# Reading an antibody interface on a Vibrio DUF2218 protein

A tryptophan sits in a short loop just after two acidic residues, at the heart of a site otherwise built mostly from strands and helices. The target is a DUF2218 domain-containing protein from Vibrio, and the binder is an antibody Fv.

Target sequence: MLHAKTHVHSEHVSKYLVVLCRHFARKVHAQWDEWQGIVHFPVGTARMEVDEKRSTLSIFCEAEDDKQLAMLKQVLEQHMEMFARRETIVLIWD

Starting Fv: VH: EVQLVQSGAEVKKPGSSVKVSCKASGGSFRDSTFSWVRQAPGQGLEWMGGIRVRNGNTNYAQKFQGRVTITADESTSTAYMELSSLRSEDTAVYYCARRNVFAPKDGHPSWGQGTLVTVSS VL: NFMLTQPHSVSESPGKTVTISCTRSSGDIRGGHIYWYQQRPGSAPTTVIYRYDERPSGVPDRFSGSIDSSSNSASLTISGLKTEDEADYYCQSYDLDVGAKVFGGGTKLTVL

In silico complex, binder last:
Amino acid sequence: MLHAKTHVHSEHVSKYLVVLCRHFARKVHAQWDEWQGIVHFPVGTARMEVDEKRSTLSIFCEAEDDKQLAMLKQVLEQHMEMFARRETIVLIWD
Amino acid sequence: EVQLVQSGAEVKKPGSSVKVSCKASGGSFRDSTFSWVRQAPGQGLEWMGGIRVRNGNTNYAQKFQGRVTITADESTSTAYMELSSLRSEDTAVYYCARRNVFAPKDGHPSWGQGTLVTVSS
Amino acid sequence: NFMLTQPHSVSESPGKTVTISCTRSSGDIRGGHIYWYQQRPGSAPTTVIYRYDERPSGVPDRFSGSIDSSSNSASLTISGLKTEDEADYYCQSYDLDVGAKVFGGGTKLTVL
């Protein structure tokens, strides 16, 4: 299993969690509440957590190989950009 | 399996405080979110507030803001709800509910057995 | 800042089908997951539906959930009614703008 993580800082992180999870739930299995979410893509799993006090959304990705992990990151990057239209957010992966 | 066991019934005087405990077993306590929900006699369910254990962040219903404090203790796997300045209308059964969206089988809410708090003058 | 409205009571005979509605007053019904809880007299609530239409393990498949965007509502449908289904039923969602959970007023189901 390969892993990657990113942290997003915004006053809107709770909305981003829900909007991302709700969008993906149309096509794949996803569960979430206002503070946590998990999305099971064919290429891997994305786990999301919000810390409202730090205005942080953390996204933790898990995939079997480098190609699948890259695809998972790209899907999240594209959709974050789409939903964060009022501000510039760039995902920096560790 | 996830189980929630709450502290026993309490009788309180107006103006005092009550602290109800909710001990969890099974699953990951740290990954859990707890809600406190009360039910006055003959009434429906009313959300009071909740806590995310991992970071300690809380949200409270506006009605209870300033009177309720919700905490969690990872070392004992126990969530707490404290309600102050009790009045007769606070007489209710108080439930804790736990959910962990990361659990593969049990991502749905589970409920404690309830704690009756009676506020009598 | 929305309300979830449920009928106060419904009744139906054993073996029949009942549907309990849960209507959201403002904002889209899809704006937050819908949960359904069953509370038998003297007991704590138990989850019968989560994530709009999913059943926890052990919940019979005669319990089903659905949503209807045109009426901005969710529904709990119980087919093949049994006397043991007599209980109060609550829907629940969450308000994203204030970070609060919202319960419906509850529906008393009587099985005659």
């Amino acid at each position: 299993m390969l892993h990657a993580k990113t942290h997003v800082h915004s006053e809107h992180v709770s909305k981003y969690l829900v909007v991302l999870c709700r969008h993906f739930a149309r096509k794949v299995h996803a569960q979430w509440d206002e503070w946590q979410g998990i999305v099971h893509f064919p290429v891997g799993t994305a786990r999301m957590e919000v810390d409202e006090k730090r205005s942080t959304l953390s996204i933790f990705c898990e995939a079997e190989d480098d190609k699948q992990l890259a695809m998972l990151k790209q899907v999240l990057e594209q959709h974050m950009e789409m939903f964060a239209r009022r501000e510039t957010i760039v995902l920096i992966w560790d | 399996e996830v189980q929630l066991v709450q502290s026993g019934a309490e009788v309180k005087k107006p103006g005092s405080s009550v602290k109800v405990s909710c001990k969890a077993s099974g699953g990951s306590f740290r990954d859990s979110t707890f809600s406190w929900v009360r039910q006055a006699p003959g009434q429906g369910l009313e959300w009071m507030g909740g806590i995310r254990v991992r970071n300690g962040n809380t949200n409270y219903a506006q009605k209870f803001q300033g009177r309720v404090t919700i905490t969690a203790d990872e070392s004992t796997s126990t969530a707490y709800m404290e309600l102050s300045s009790l009045r007769s209308e606070d007489t209710a059964v108080y439930y804790c509910a736990r959910r962990n969206v990361f659990a593969p089988k049990d991502g749905h809410p589970s409920w404690g057995q309830g704690t009756l708090v009676t506020v009598s003058s | 800042n929305f309300m979830l409205t449920q009928p106060h009571s419904v009744s139906e005979s054993p073996g029949k089908t009942v549907t309990i509605s849960c209507t959201r007053s403002s904002g889209d019904i899809r704006g937050g997951h819908i949960y359904w809880y069953q509370q038998r007299p003297g007991s704590a609530p138990t989850t019968v539906i989560y994530r709009y239409d999913e059943r926890p393990s052990g919940v019979p498949d005669r319990f089903s959930g659905s949503i209807d965007s045109s009426s901005n509502s969710a529904s709990l449908t119980i087919s093949g009614l049994k006397t043991e289904d007599e209980a109060d039923y609550y829907c629940q969602s969450y308000d994203l703008d204030v970070g609060a959970k919202v319960f419906g007023g509850g529906t008393k189901l009587t099985v005659l």

All structures and outcomes here are computed, and none has been checked by experiment. Numbering runs sequentially along each chain, without an antibody numbering scheme.

At the start, heavy T33, R52 and N59 surround that tryptophan, target W35, while CDR-H3 lies across the neighboring strands and the light chain reaches toward a helix. Each variant is compared with the parent sequence, meaning the best design so far.

## The strands and their rim

Problem: What does heavy V101H + light H33S, in CDR-H3 and CDR-L1, do to the complex?

Solution: The pair is predicted to destabilize it. In the parent sequence, the valine nestles among target Q31, W32, D33, Q36 and G37, and the histidine rests on target W32. A larger polar ring may crowd the first site and serine may underfill the second, but the variant cannot be placed reliably enough to tell.

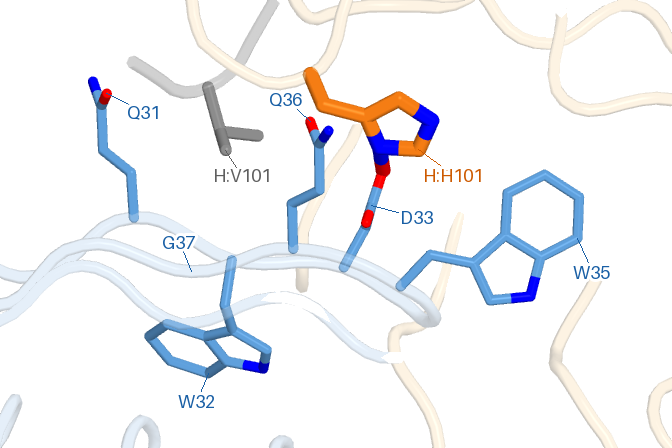
Heavy V101H beside target Q31, W32, D33 and Q36, with the old side chain gray, the new one orange and target residues blue. Dashes in these pictures mark polar contacts in a single prediction; the text follows the consensus of the predictions, so the two can differ.

Problem: How does heavy N57W + light Y94L, in CDR-H2 and CDR-L3, fare?

Solution: It is a poorer predicted binder. The original asparagine hydrogen-bonds to target D51, and the tyrosine to target W32. The new pose is uncertain, though leucine lacks the hydroxyl and tryptophan is unlikely to mimic a small amide.

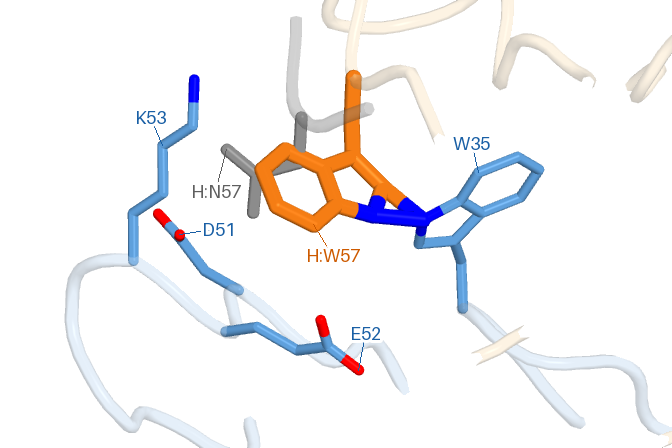
Heavy N57W near target W35, D51, E52 and K53.

Problem: What follows from heavy N55H + F102Y, in CDR-H2 and CDR-H3?

Solution: Predicted affinity falls. Heavy N55 originally leans on target D51, and heavy F102 lies against target Q36, I38, R47 and E49. An added hydroxyl may suit that packed spot badly, but with no dependable pose, the histidine could equally be responsible.

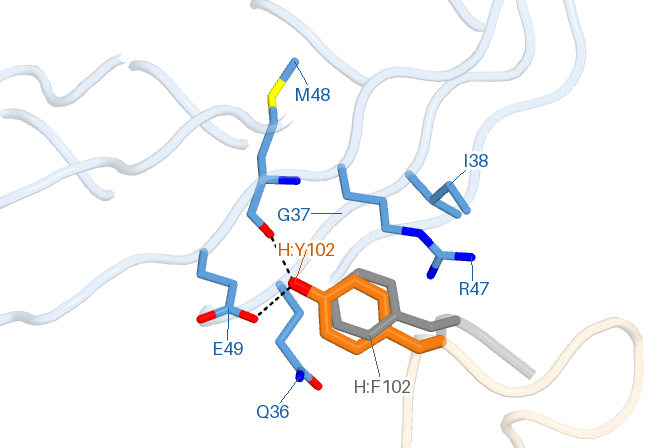
Heavy F102Y with target Q36, I38, R47 and E49.

Problem: Where does heavy N57Y + heavy F102H + light H33W rank?

Solution: It is predicted to bind far worse. It replaces the amide bonded to target D51, makes the ring on target I38 more polar and enlarges the ring against target W32. No clear binding mode emerges to separate these effects.

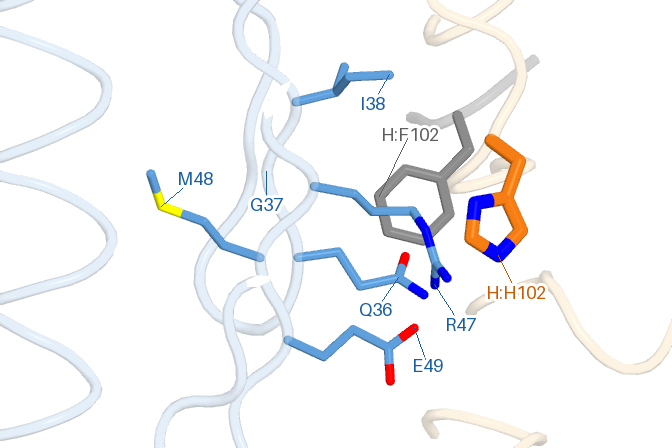
Heavy F102H, laid onto the earlier design's pose, with target Q36, I38, R47 and E49.

Problem: What is the effect of heavy G107E alone, in CDR-H3?

Solution: The replacement is computed to be unfavorable. Glycine only grazes target Q31, so there is little contact to lose. Glutamate may be too long here or may disturb the loop, although the variant's placement is too uncertain to show either.

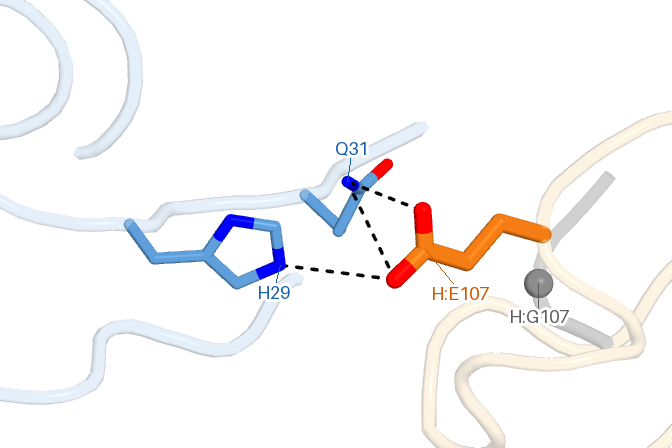
Heavy G107E near target H29 and Q31.

Problem: How does heavy R52G + heavy N57Y + light R30D compare?

Solution: Predicted affinity falls sharply, and the pose is unresolved. The variant removes an arginine lying on target W35, replaces the amide bonded to target D51 and reverses a CDR-L1 charge near target R22. No single replacement can be blamed.

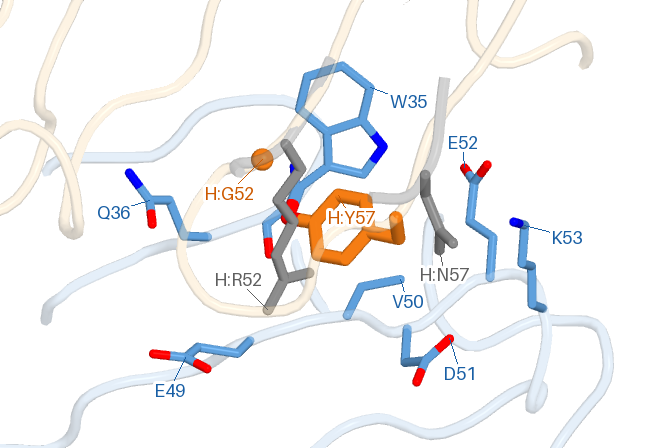
Heavy R52G + N57Y with target W35, D51, E52 and K53.

Problem: What does heavy G56D do in CDR-H2?

Solution: It makes a poorer predicted binder. Contacts do not explain this, since the glycine has no consistent target partner and the variant has no reliable pose. The loop may need a backbone shape that glycine adopts easily.

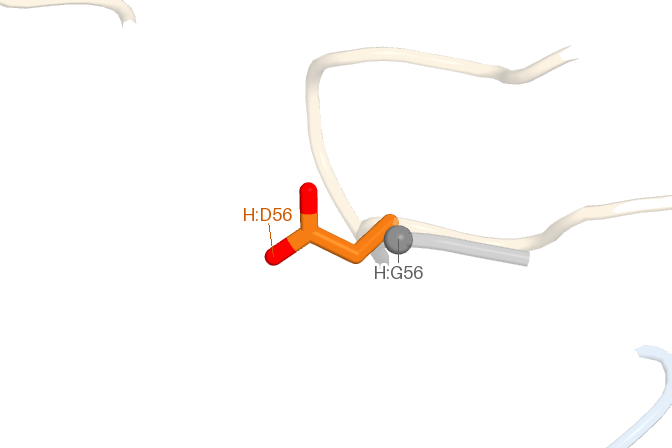
Heavy G56D, with no target residue close enough to draw.

## The central loop and the nearby helix

Problem: With the starting Fv still the parent sequence, what comes of heavy G107D + light H33L?

Solution: This variant is predicted to bind far better and becomes the parent sequence. The aspartate settles against target Q31. The leucine keeps the contact with target W32, extends it to D33 and E34, and makes a backbone hydrogen bond to E34. Elsewhere, heavy N59 bonds to target E52, while heavy D31 loses both a bond to target Q36 and a like-charge approach to E49.

Aspartate may fit where the longer glutamate does not, or leucine may outweigh a cost at heavy 107. Neither replacement is tested alone.

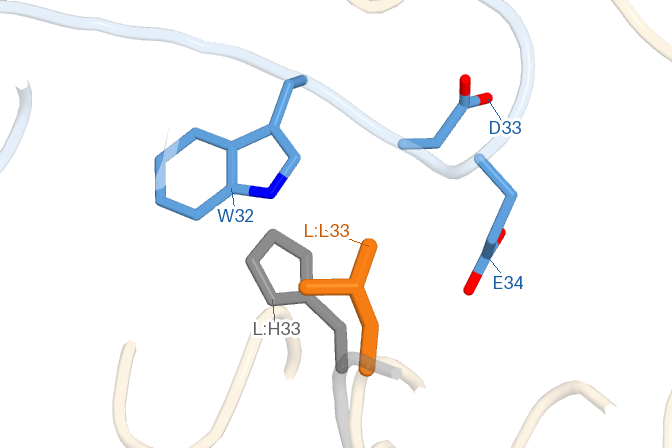
Light H33L with target W32, D33 and E34, the old binder laid onto the new pose.

Problem: What happens with light G31D in CDR-L1?

Solution: Predicted affinity rises, and the replacement is kept. Where glycine has no lasting contact, aspartate forms a salt bridge with target K15, and light L33 now also reaches target V18. An acid plausibly suits this helix, which is rich in basic residues.

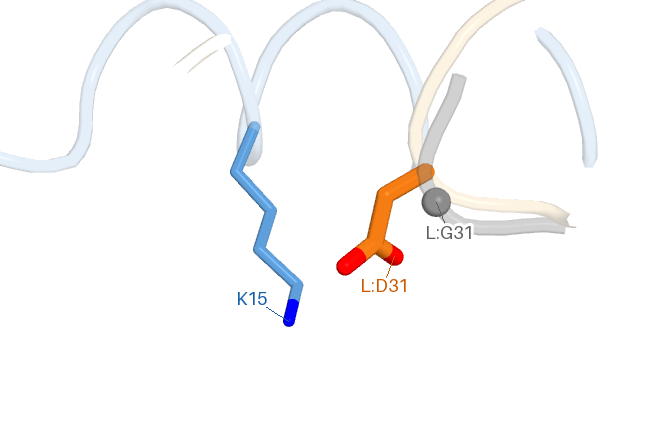
Light G31D beside target K15.

Problem: In the same loop, how does light R30G + L33M fare?

Solution: It is predicted to bind worse and is set aside. Glycine gives up the arginine's backbone hydrogen bond to target R22. Methionine retains target W32, D33 and the backbone bond to E34, but no longer packs against V18 or E34. Either loss could account for the decline.

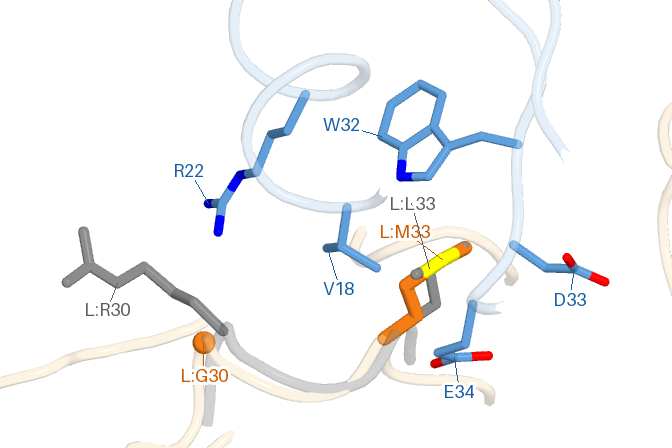
Light R30G + L33M with target V18, R22, W32, D33 and E34.

Problem: What is the result of light R51W + Y94E, in CDR-L2 and CDR-L3?

Solution: The pair is computed to be strongly unfavorable. In the parent sequence, the arginine lies along target Q31 and W32 and bonds to the W32 backbone. The tyrosine covers target E34 and W35 and bonds to W35 and E52. Glutamate would probably be repelled among those acids, and tryptophan lacks arginine's flexible reach, but there is no trustworthy pose to confirm either idea.

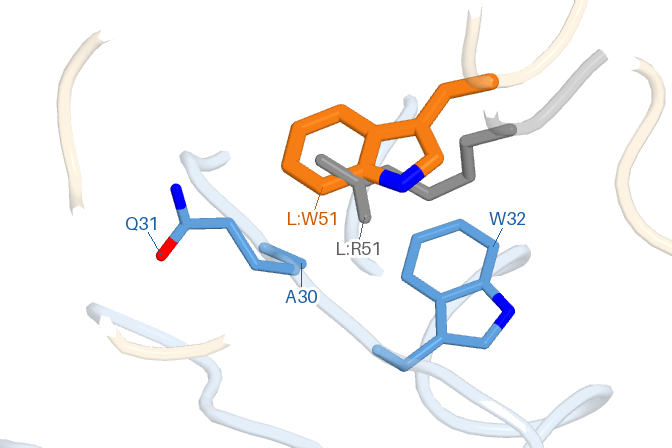
Light R51W near target A30, Q31 and W32.

Problem: What does light K101Y do in CDR-L3?

Solution: It is predicted to stabilize the complex and is carried forward. The lysine has no regular partner, whereas tyrosine rests on target E34 and hydrogen-bonds to E34 and W35. Light Y35 also gains a bond to target E34. These gains appear to outweigh the hydrogen bonds that light L33 and Y94 give up.

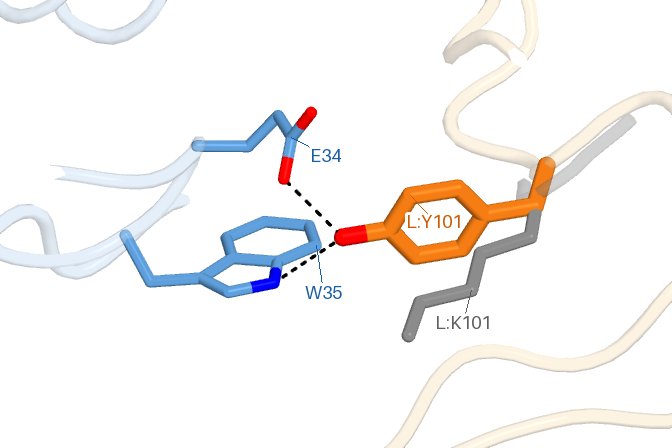
Light K101Y beside target E34 and W35.

## The acidic stretch from target E49 to E52

Problem: How does light G99R, also in CDR-L3, compare?

Solution: Predicted affinity is essentially unchanged, so the parent sequence stays. Arginine adds a salt bridge to target E52 from a previously unengaged position. However, the pose shifts, and the heavy chain gains bonds to target D33 and Q36 while losing the salt bridge from heavy R54 to target E49. Gains and losses seem to cancel.

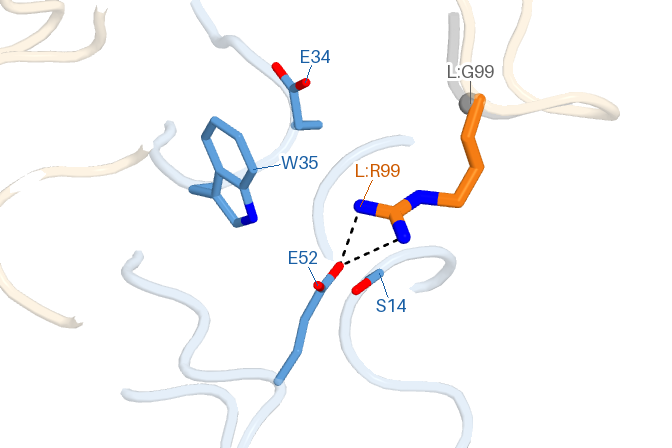
Light G99R with target E34, W35 and E52, the old binder laid onto the new pose.

Problem: What about heavy R52G + heavy N55Y + light G99R?

Solution: This is a better predicted binder, and all three replacements enter the parent sequence. Heavy Y55 spreads over target E49, V50 and D51 and hydrogen-bonds to E49, where asparagine only brushes V50 and D51. Heavy R52G surrenders a salt bridge to target E52 and most of its contact with W35, while light R99 pairs with both target E34 and E52.

The light arginine may be taking over the heavy arginine's role, but the gain can be credited only to the combination.

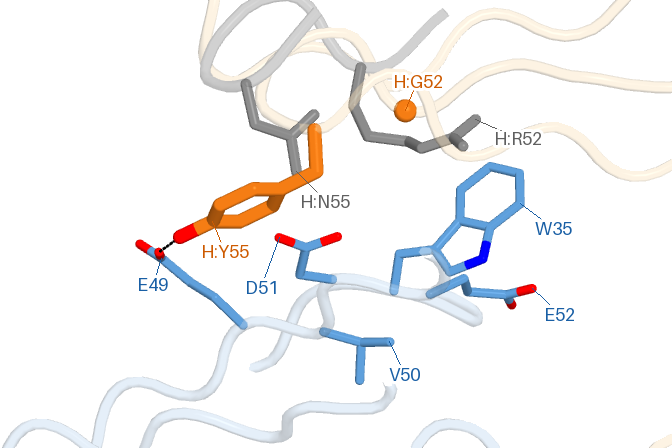
Heavy R52G + N55Y with target W35, E49, V50, D51 and E52.

## Polar contacts across the site

Problem: Back in CDR-L1, what does light R30H change?

Solution: It is computed to be roughly neutral and is not kept. By now the arginine only skims target R22 and R26, and histidine likewise skims R22. Neither side chain seems to contribute much.

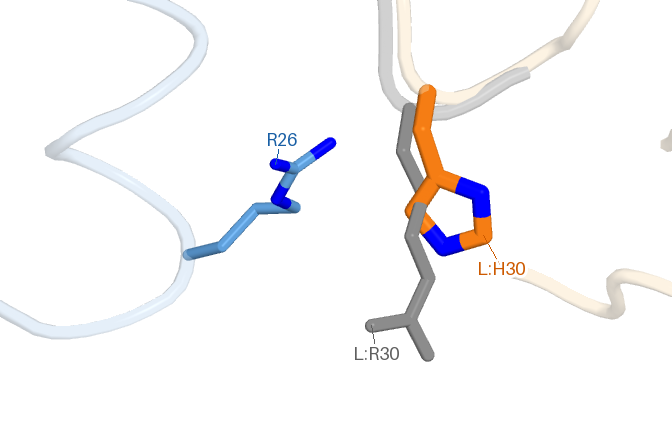
Light R30H near target R26.

Problem: How does heavy R99S, in CDR-H3, fare?

Solution: It is predicted to bind about as well as the parent sequence, which is retained. The arginine makes marginal contact with target D33, and serine has no steady partner. Heavy D31 loses a salt bridge to target R47 and heavy D107 a hydrogen bond to target Q31, apparently at little cost.

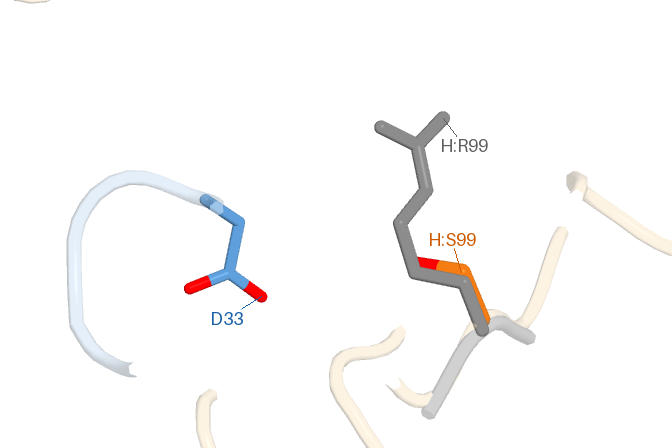
Heavy R99S near target D33.

Problem: What is the effect of heavy N57R in CDR-H2?

Solution: Predicted affinity falls steeply. Here the asparagine sits against target W35 and E52 and hydrogen-bonds to the backbone of V50 and E52. Arginine still touches target W35 and gains a salt bridge to D51, but loses those backbone bonds. Heavy Y55 also stops packing against target E49, and light R99 loses its bridge to target E34. A short amide that fits the backbone seems to be worth more than a complementary charge.

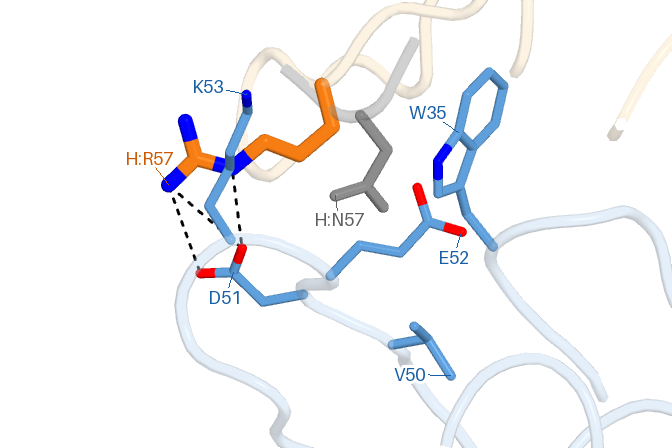
Heavy N57R with target W35, V50, D51, E52 and K53.

## The whole interface

The best design carries heavy R52G + N55Y + G107D and light G31D + H33L + G99R + K101Y. It is predicted to bind far better than the start, with a confidently modelled interface.

Final Fv: VH: EVQLVQSGAEVKKPGSSVKVSCKASGGSFRDSTFSWVRQAPGQGLEWMGGIGVRYGNTNYAQKFQGRVTITADESTSTAYMELSSLRSEDTAVYYCARRNVFAPKDDHPSWGQGTLVTVSS VL: NFMLTQPHSVSESPGKTVTISCTRSSGDIRDGLIYWYQQRPGSAPTTVIYRYDERPSGVPDRFSGSIDSSSNSASLTISGLKTEDEADYYCQSYDLDVRAYVFGGGTKLTVL

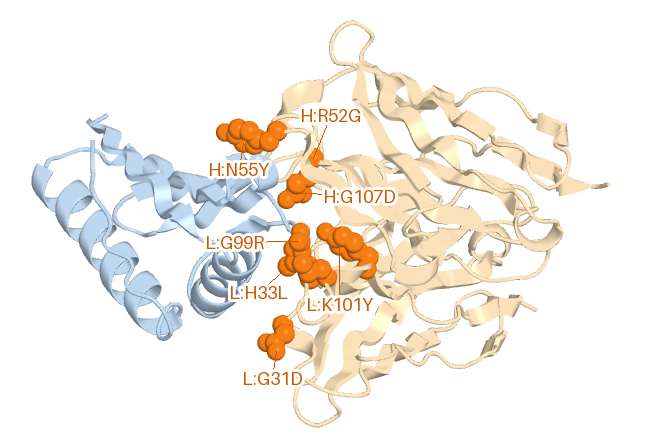
The whole final complex, with the target pale blue, the binder pale orange and side chains that differ from the start as orange spheres.

The predictions favor a small amide at heavy 57, beside target W35 and bonded to the target backbone. On the strands, they favor nonpolar packing from heavy V101, heavy F102 and light L33, with light R51 and heavy D107 beside target Q31, although the evidence for these side chains comes from combined replacements.

Around the target's acidic E34, E49 and E52, the preferred design offers tyrosines at light 94, light 101 and heavy 55, plus light R99 together with heavy G52. Light Y101 is favorable when introduced, though its contacts do not persist in the final model. The basic helix favors an acid at light 31, which pairs first with target K15 and finally with R22 and R26.

The same predictions argue against long or bulky residues at heavy 57, aspartate in place of heavy G56 and glutamate at heavy 107. More tentatively, they disfavor polar rings at heavy 101 and 102 and an acid at light 94.